Engineer: The target is an archaeal ribosomal-protein-alanine N-acetyltransferase.

Target sequence: MPQQYSNYLTSPKSGVVVRKATAGDIPRIVRIESESFKDPYSPLLLMNLLSLYPTGFLVAESHQGILGYIIVRIIGGKGHIIGLATDEKARGKGVGSLLVKKAMEYFKTRSAKGAWLEVRTSNINAQNFYEKRGFQPLRIIKRYYGDGEDALLLYHHLLA

Starting minibinder: QAFERVYIVLFIYAELLLRLGGSMTPSEKRFALKQLRRAFKRILENNGHDEEEVREYIEIYYDEEEVEEIMKLLRG

Analyst: All the structures and binding effects here are computed predictions, not measurements.

Engineer: Do A2H and F3V, in the binder's opening loop, do anything to binding?

Analyst: Yes, they are predicted to strengthen it. Neither old residue has a steady contact. In a shifted pose, His2 hydrogen-bonds to the target's Glu33 and lies against Phe37 and Tyr41, while Val3 rests on target Ile82 and pairs with its backbone. The binder's Gln1 also reaches the backbone of target Leu84 and Glu118, though its Arg5 gives up a salt bridge to Glu33. Anchoring the loop probably explains the gain, which neither edit can claim alone. Both carry forward.

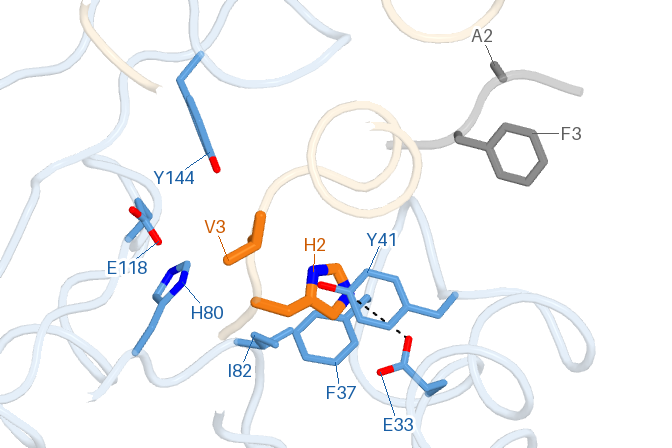
A2H and F3V near target Glu33, Phe37, Tyr41 and Ile82, with the old binder laid onto the new pose, old side chains gray, new ones orange and target residues blue. Only one of the repeated predictions is pictured each time, with dashes for its possible hydrogen bonds; the text counts only contacts that most of the models share.

Engineer: Do Q1N and Y61W compromise binding relative to the best design so far?

Analyst: No, the mutant is predicted to match it. The shorter Asn1 only brushes the site Gln1 occupies. In the third helix, Trp61 loses tyrosine's hydrogen bonds to target His80 and Glu118 but still lies against His80 and Trp116, so a large ring may be enough there. Neither edit is kept.

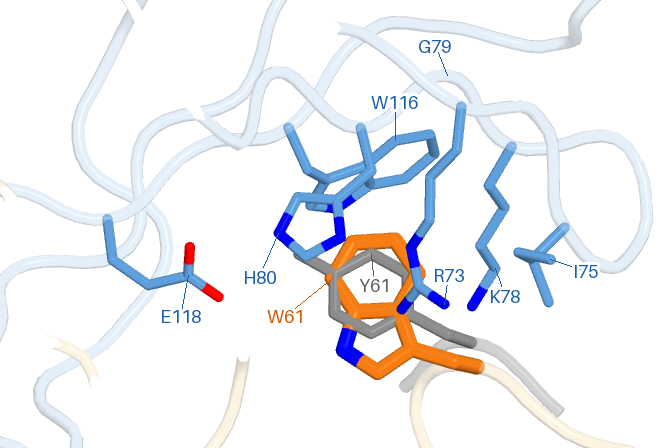
Y61W beside target Lys78, His80, Trp116 and Glu118.

Engineer: Which way does binding move with E15L and R19V, in the first helix?

Analyst: Sharply downward in the prediction, with no reliable bound arrangement. Beforehand, the binder's Glu15 rests against target Leu52, and its Arg19 only grazes target Ile75. Two charged side chains become hydrophobic, but those modest contacts don't explain so large a drop.

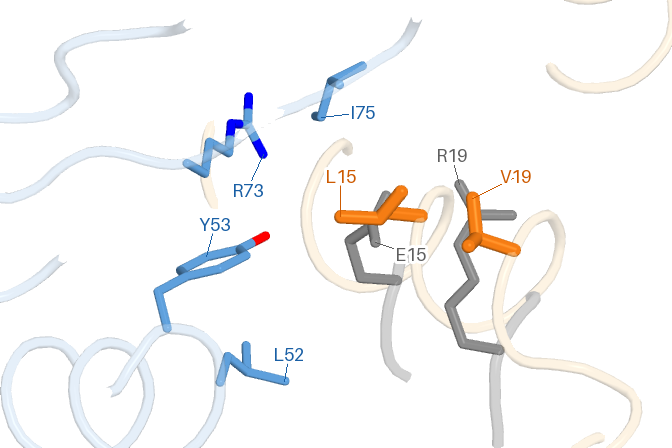
E15L and R19V near target Leu52, Tyr53, Arg73 and Ile75.

Engineer: Do E4Y and E15Y have any effect?

Analyst: Yes, predicted binding is far weaker, and again the binder cannot be placed with confidence. Its loop residue Glu4 sits unfavorably near target Asp39, yet also lies against Tyr144 and Tyr145 and hydrogen-bonds to the backbone of Gly146. A bulky ring may not fit there. This mutant and the previous one both replace the binder's Glu15, which makes that change a suspect too.

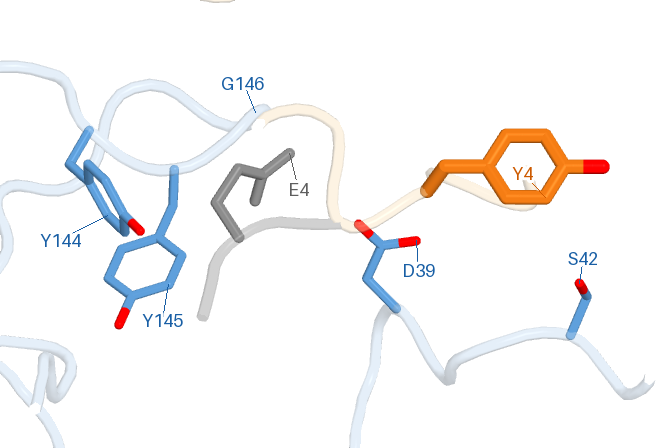
E4Y near target Asp39, Tyr144, Tyr145 and Gly146, with the mutant laid onto the earlier design's pose.

Engineer: Do R5A and F11Q, both in the first helix, compromise binding?

Analyst: No, the prediction is about level. Ala5 gives up arginine's salt bridge to target Asp39 and instead touches Tyr144 and Tyr145. Gln11 hydrogen-bonds to target Arg73, which the phenylalanine simply leans against. The salt bridge looks dispensable, although the edits could be offsetting each other. The best design so far stands.

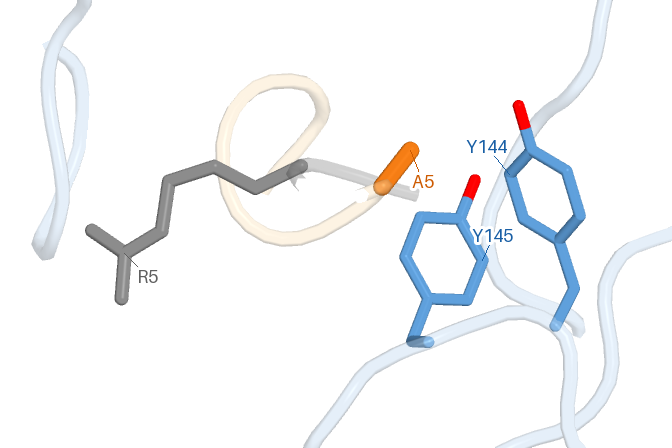
R5A beside target Tyr144 and Tyr145, with the old binder laid onto the new pose.

Engineer: What is the direction of any change with R5N and Y61T?

Analyst: Downward: predicted binding deteriorates greatly, and the pose shifts. Asn5 scarcely reaches target Asp39 and Tyr41. Thr61 still touches target Ile75 and Trp116 but loses His80 and Glu118. Since the alanine mutant copes without Arg5, I suspect the missing ring at binder position 61, though asparagine may carry its own cost.

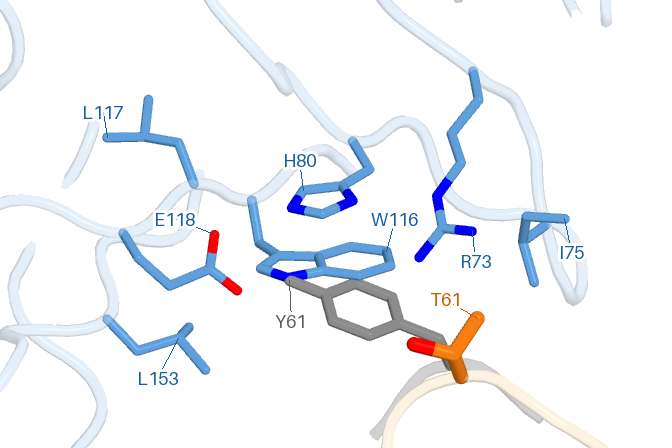
Y61T among target Ile75, His80, Trp116 and Glu118.

Engineer: Does G48A alone do anything?

Analyst: Yes, it greatly weakens predicted binding. The binder's Gly48, in the loop after the second helix, hydrogen-bonds through its backbone to target Arg143. Ala48 loses that bond and hardly meets the arginine. Glycine allows backbone angles that other residues resist, so even a methyl group may distort this turn.

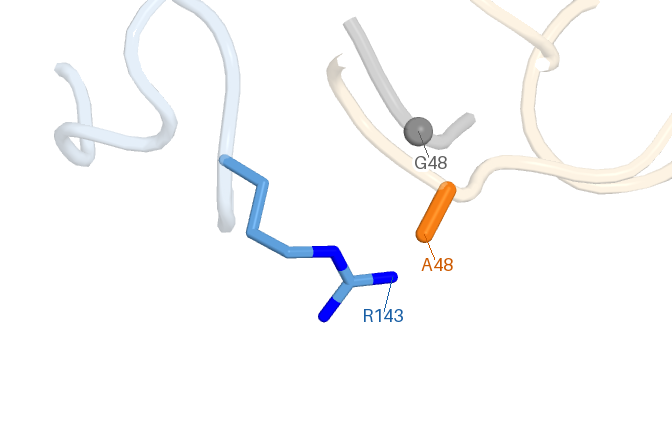
G48A next to target Arg143.

Engineer: Does E53D, in the third helix, cost anything against the best design so far?

Analyst: Yes, it is predicted to compromise binding. The binder's Glu53 forms a salt bridge with target Arg143, whereas Asp53 makes no lasting contact. The charge is the same, so the likely problem is reach: aspartate is one carbon shorter.

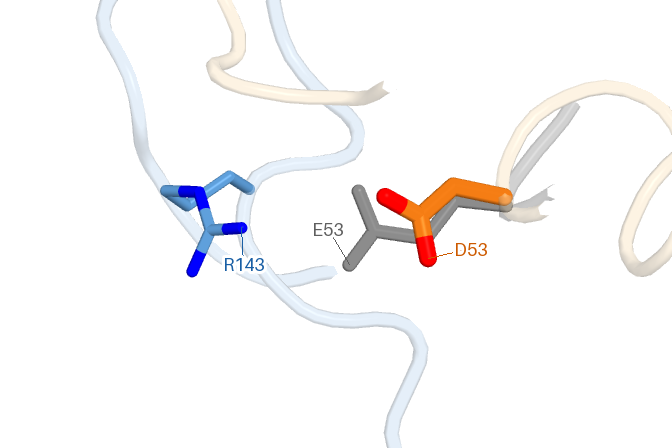
E53D and target Arg143.

Engineer: Where does I12V, in the first helix, take binding?

Analyst: Upward: predicted binding improves, and the edit is kept. Val12 touches the same mostly hydrophobic target patch as the isoleucine, made of Leu45, Asn48, Leu49 and Leu52. Elsewhere, the binder's Arg5 regains its salt bridge with target Glu33, while its Gln1 leaves Leu84 and Glu118. The smaller side chain may let the helix settle better, but the local contacts don't show why.

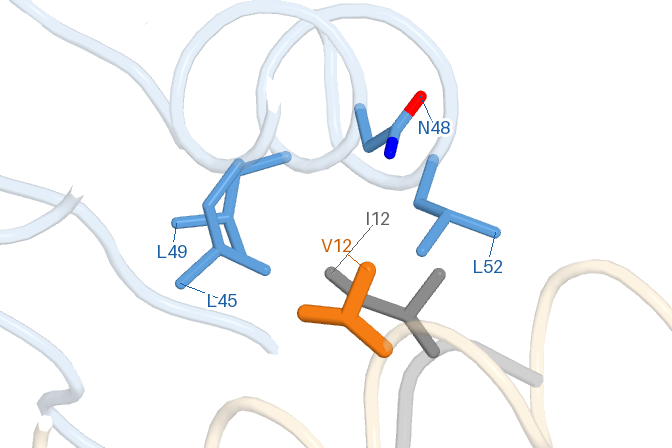
I12V against target Leu45, Asn48, Leu49 and Leu52.

Engineer: Do Y7N and L16I, in that same helix, change anything?

Analyst: Yes, predicted binding becomes much weaker. Asn7 stays against target Tyr144 and adds a hydrogen bond to its backbone, but has no ring to offer. Ile16 keeps target Leu52 and loses Asn48. Either reduced aromatic contact or branching close to the helix backbone could be responsible, and the new hydrogen bond doesn't appear to compensate.

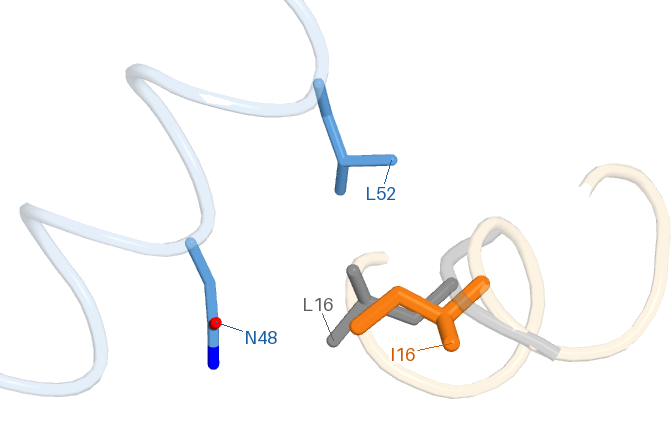
L16I beside target Asn48 and Leu52.

Engineer: Do Q1H and Y61E compromise binding?

Analyst: Yes, severely, according to the prediction. Binder position 1 now makes only glancing contact with either side chain. Glu61 gains a salt bridge to target Arg73, but loses the hydrogen bonds to His80 and Glu118 and puts a negative charge near Glu118. That repulsion and the lost ring are the likelier causes.

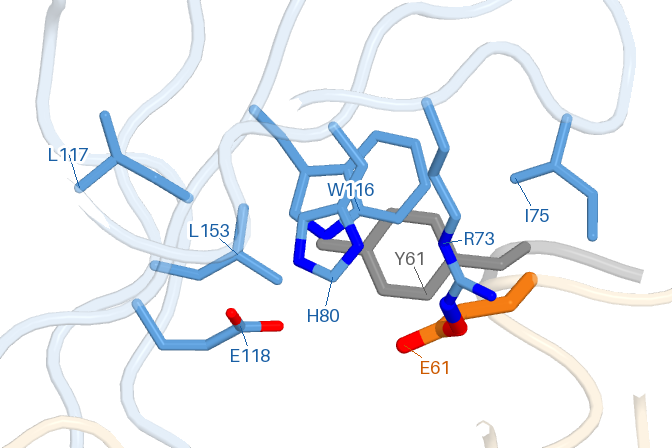
Y61E among target Arg73, His80, Trp116 and Glu118.

Engineer: Is there a change in either direction with Q1E and I60L?

Analyst: No, predicted binding stays about the same, and neither edit is kept. Glu1 has no steady partner, where Gln1 has very little to lose. In the third helix, Leu60 drops isoleucine's contacts with target Arg139 and Leu153 but preserves the backbone hydrogen bond to Lys78, which may be what matters more.

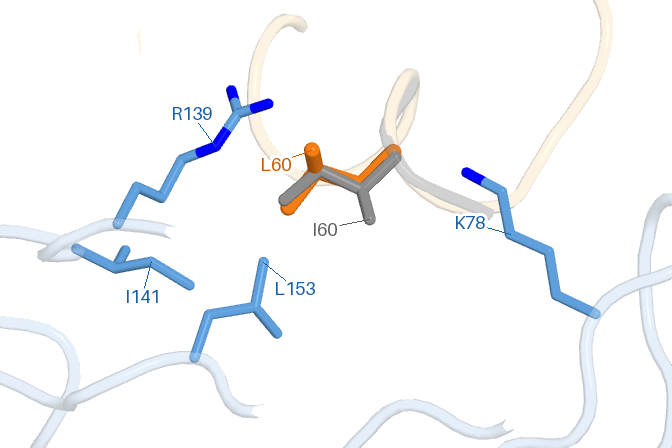
I60L near target Lys78, Arg139 and Leu153.

Engineer: Does I8Y, in the first helix, affect binding?

Analyst: Yes, it is predicted to weaken it. Tyr8 keeps isoleucine's contacts with target Tyr41 and Ile82, reaches Tyr144 and hydrogen-bonds to Glu118, while the binder's Ile60 loses target Arg139. The added contacts don't account for a decline. Perhaps the ring crowds a space better suited to a compact hydrophobic residue.

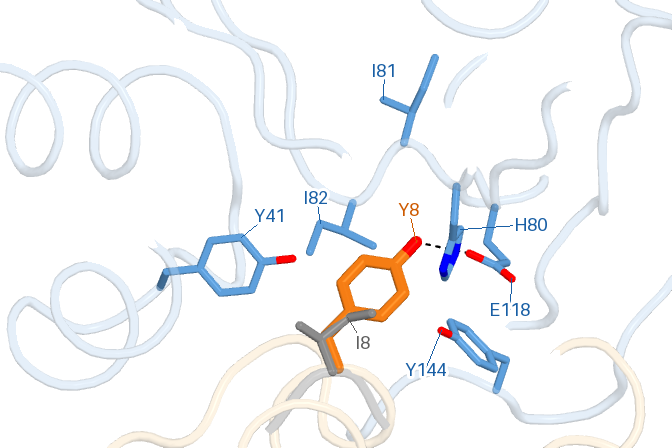
I8Y among target Tyr41, Ile82, Glu118 and Tyr144.

Engineer: Do H49E and Y61Q set binding back?

Analyst: Yes, the prediction is worse. The binder's loop residue His49 lies along target Arg143 and hydrogen-bonds to the backbone there and at Lys142. Glu49 holds none of this, despite being opposite in charge to those residues. Gln61 hydrogen-bonds to target Arg73 but loses His80 and Glu118. Both edits could contribute, although every mutant without a ring at binder position 61 has fared worse.

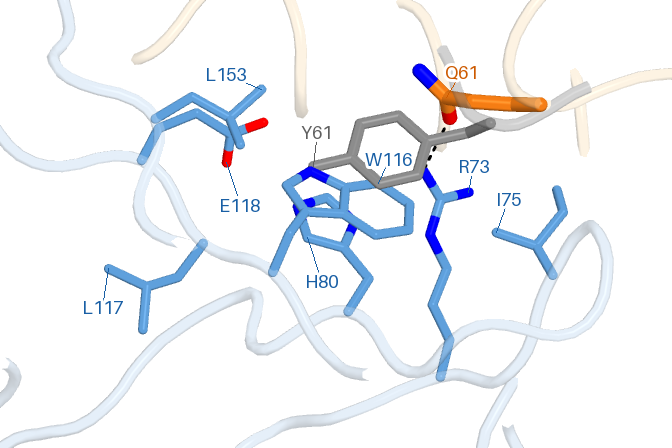
Y61Q among target Arg73, His80, Trp116 and Glu118.

Engineer: Which way does Q1G move binding?

Analyst: Neither way, to judge by the prediction. In the best design so far, Gln1 only skims target Lys38 and Asp147, and Gly1 makes no stable contact. The side chain seems to contribute little in this pose. The edit isn't carried forward.

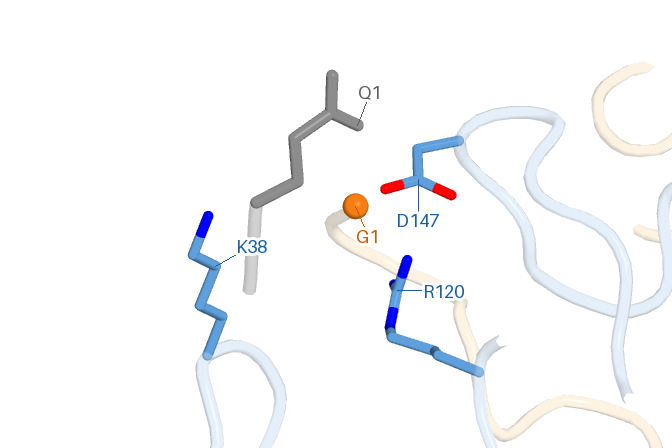
Q1G near target Lys38 and Asp147.

Engineer: Do R5L and N47L do anything to binding?

Analyst: Yes, they strengthen predicted binding, and both are kept. Leu5 gives up arginine's salt bridge to target Glu33 and most of its other contacts, but stays against Tyr41. At the end of the second helix, Leu47 trades asparagine's hydrogen bonds with target Arg143 and Tyr144 for contact with Tyr144 and Tyr145. The binder's Gln1 also returns to the backbone of target Leu84 and Glu118. Covering aromatic surface with leucines plausibly helps, but the two edits can't be separated.

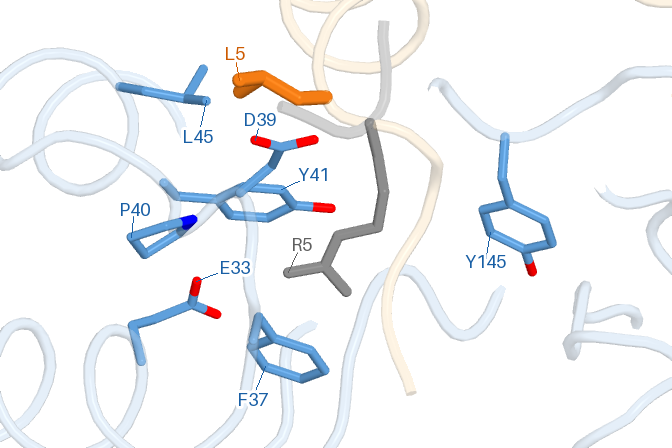
R5L near target Glu33, Phe37, Asp39 and Tyr41.

Engineer: Does Y57L, in the third helix, compromise binding relative to that design?

Analyst: Yes, predicted binding falls steeply. The binder's Tyr57 hydrogen-bonds to target Glu118 and Tyr144 while lying against them and Ile141. Leu57 still touches Ile141 and Tyr144, but loses the hydrogen bonds and no longer reaches Glu118. This partly polar site appears to need the tyrosine's hydroxyl, its ring, or both.

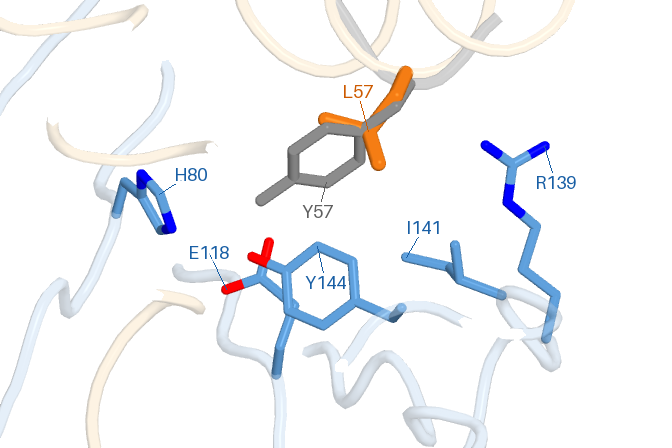
Y57L among target Glu118, Ile141 and Tyr144.

Engineer: Which design is best overall?

Analyst: The one carrying A2H, F3V, R5L, I12V and N47L. It is predicted to bind far better than the starting design, with a confidently modelled interface.

Final sequence: QHVELVYIVLFVYAELLLRLGGSMTPSEKRFALKQLRRAFKRILENLGHDEEEVREYIEIYYDEEEVEEIMKLLRG

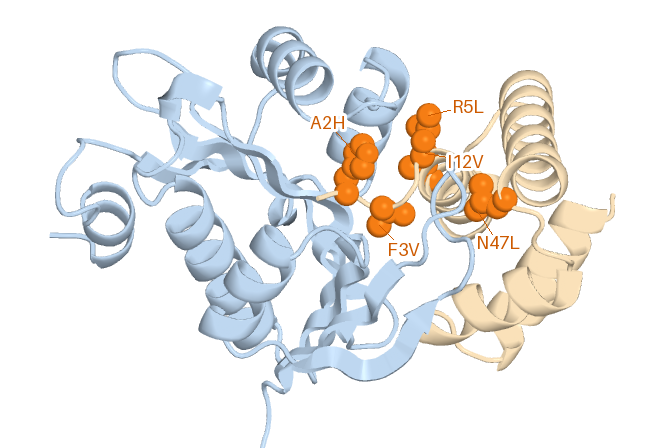
The whole final complex, with the target pale blue, the binder pale orange and side chains that differ from the start as orange spheres.

Engineer: What does this target want from a binder?

Analyst: The predictions favor an anchored opening loop, with the binder's His2 against target Glu33, Phe37 and Tyr41 and its Val3 paired with target Ile82. Binder position 1 is tolerant, at least when loosely engaged. Along the first helix, they favor modest hydrophobic side chains: Leu5 and Ile8 against target Tyr41, and Val12 on the patch around target Leu45, Leu49 and Leu52. The binder's Leu47, favored together with Leu5, covers target Tyr144 and Tyr145.

Around target Arg143, geometry seems to count as much as charge. The binder does best with glycine at 48, the full reach of glutamate at 53 and probably histidine at 49. Near target Glu118, His80 and Trp116, the predictions favor tyrosine at binder position 57 and a large aromatic residue at 61.

They argue against tyrosine at binder position 8, against small or acidic residues at 61 and, less certainly because those edits come in pairs, against replacing the binder's Glu4, Tyr7, Glu15, Leu16 or Arg19. An extra hydrogen bond or salt bridge is no guarantee of better predicted binding, especially when it costs a well-seated side chain.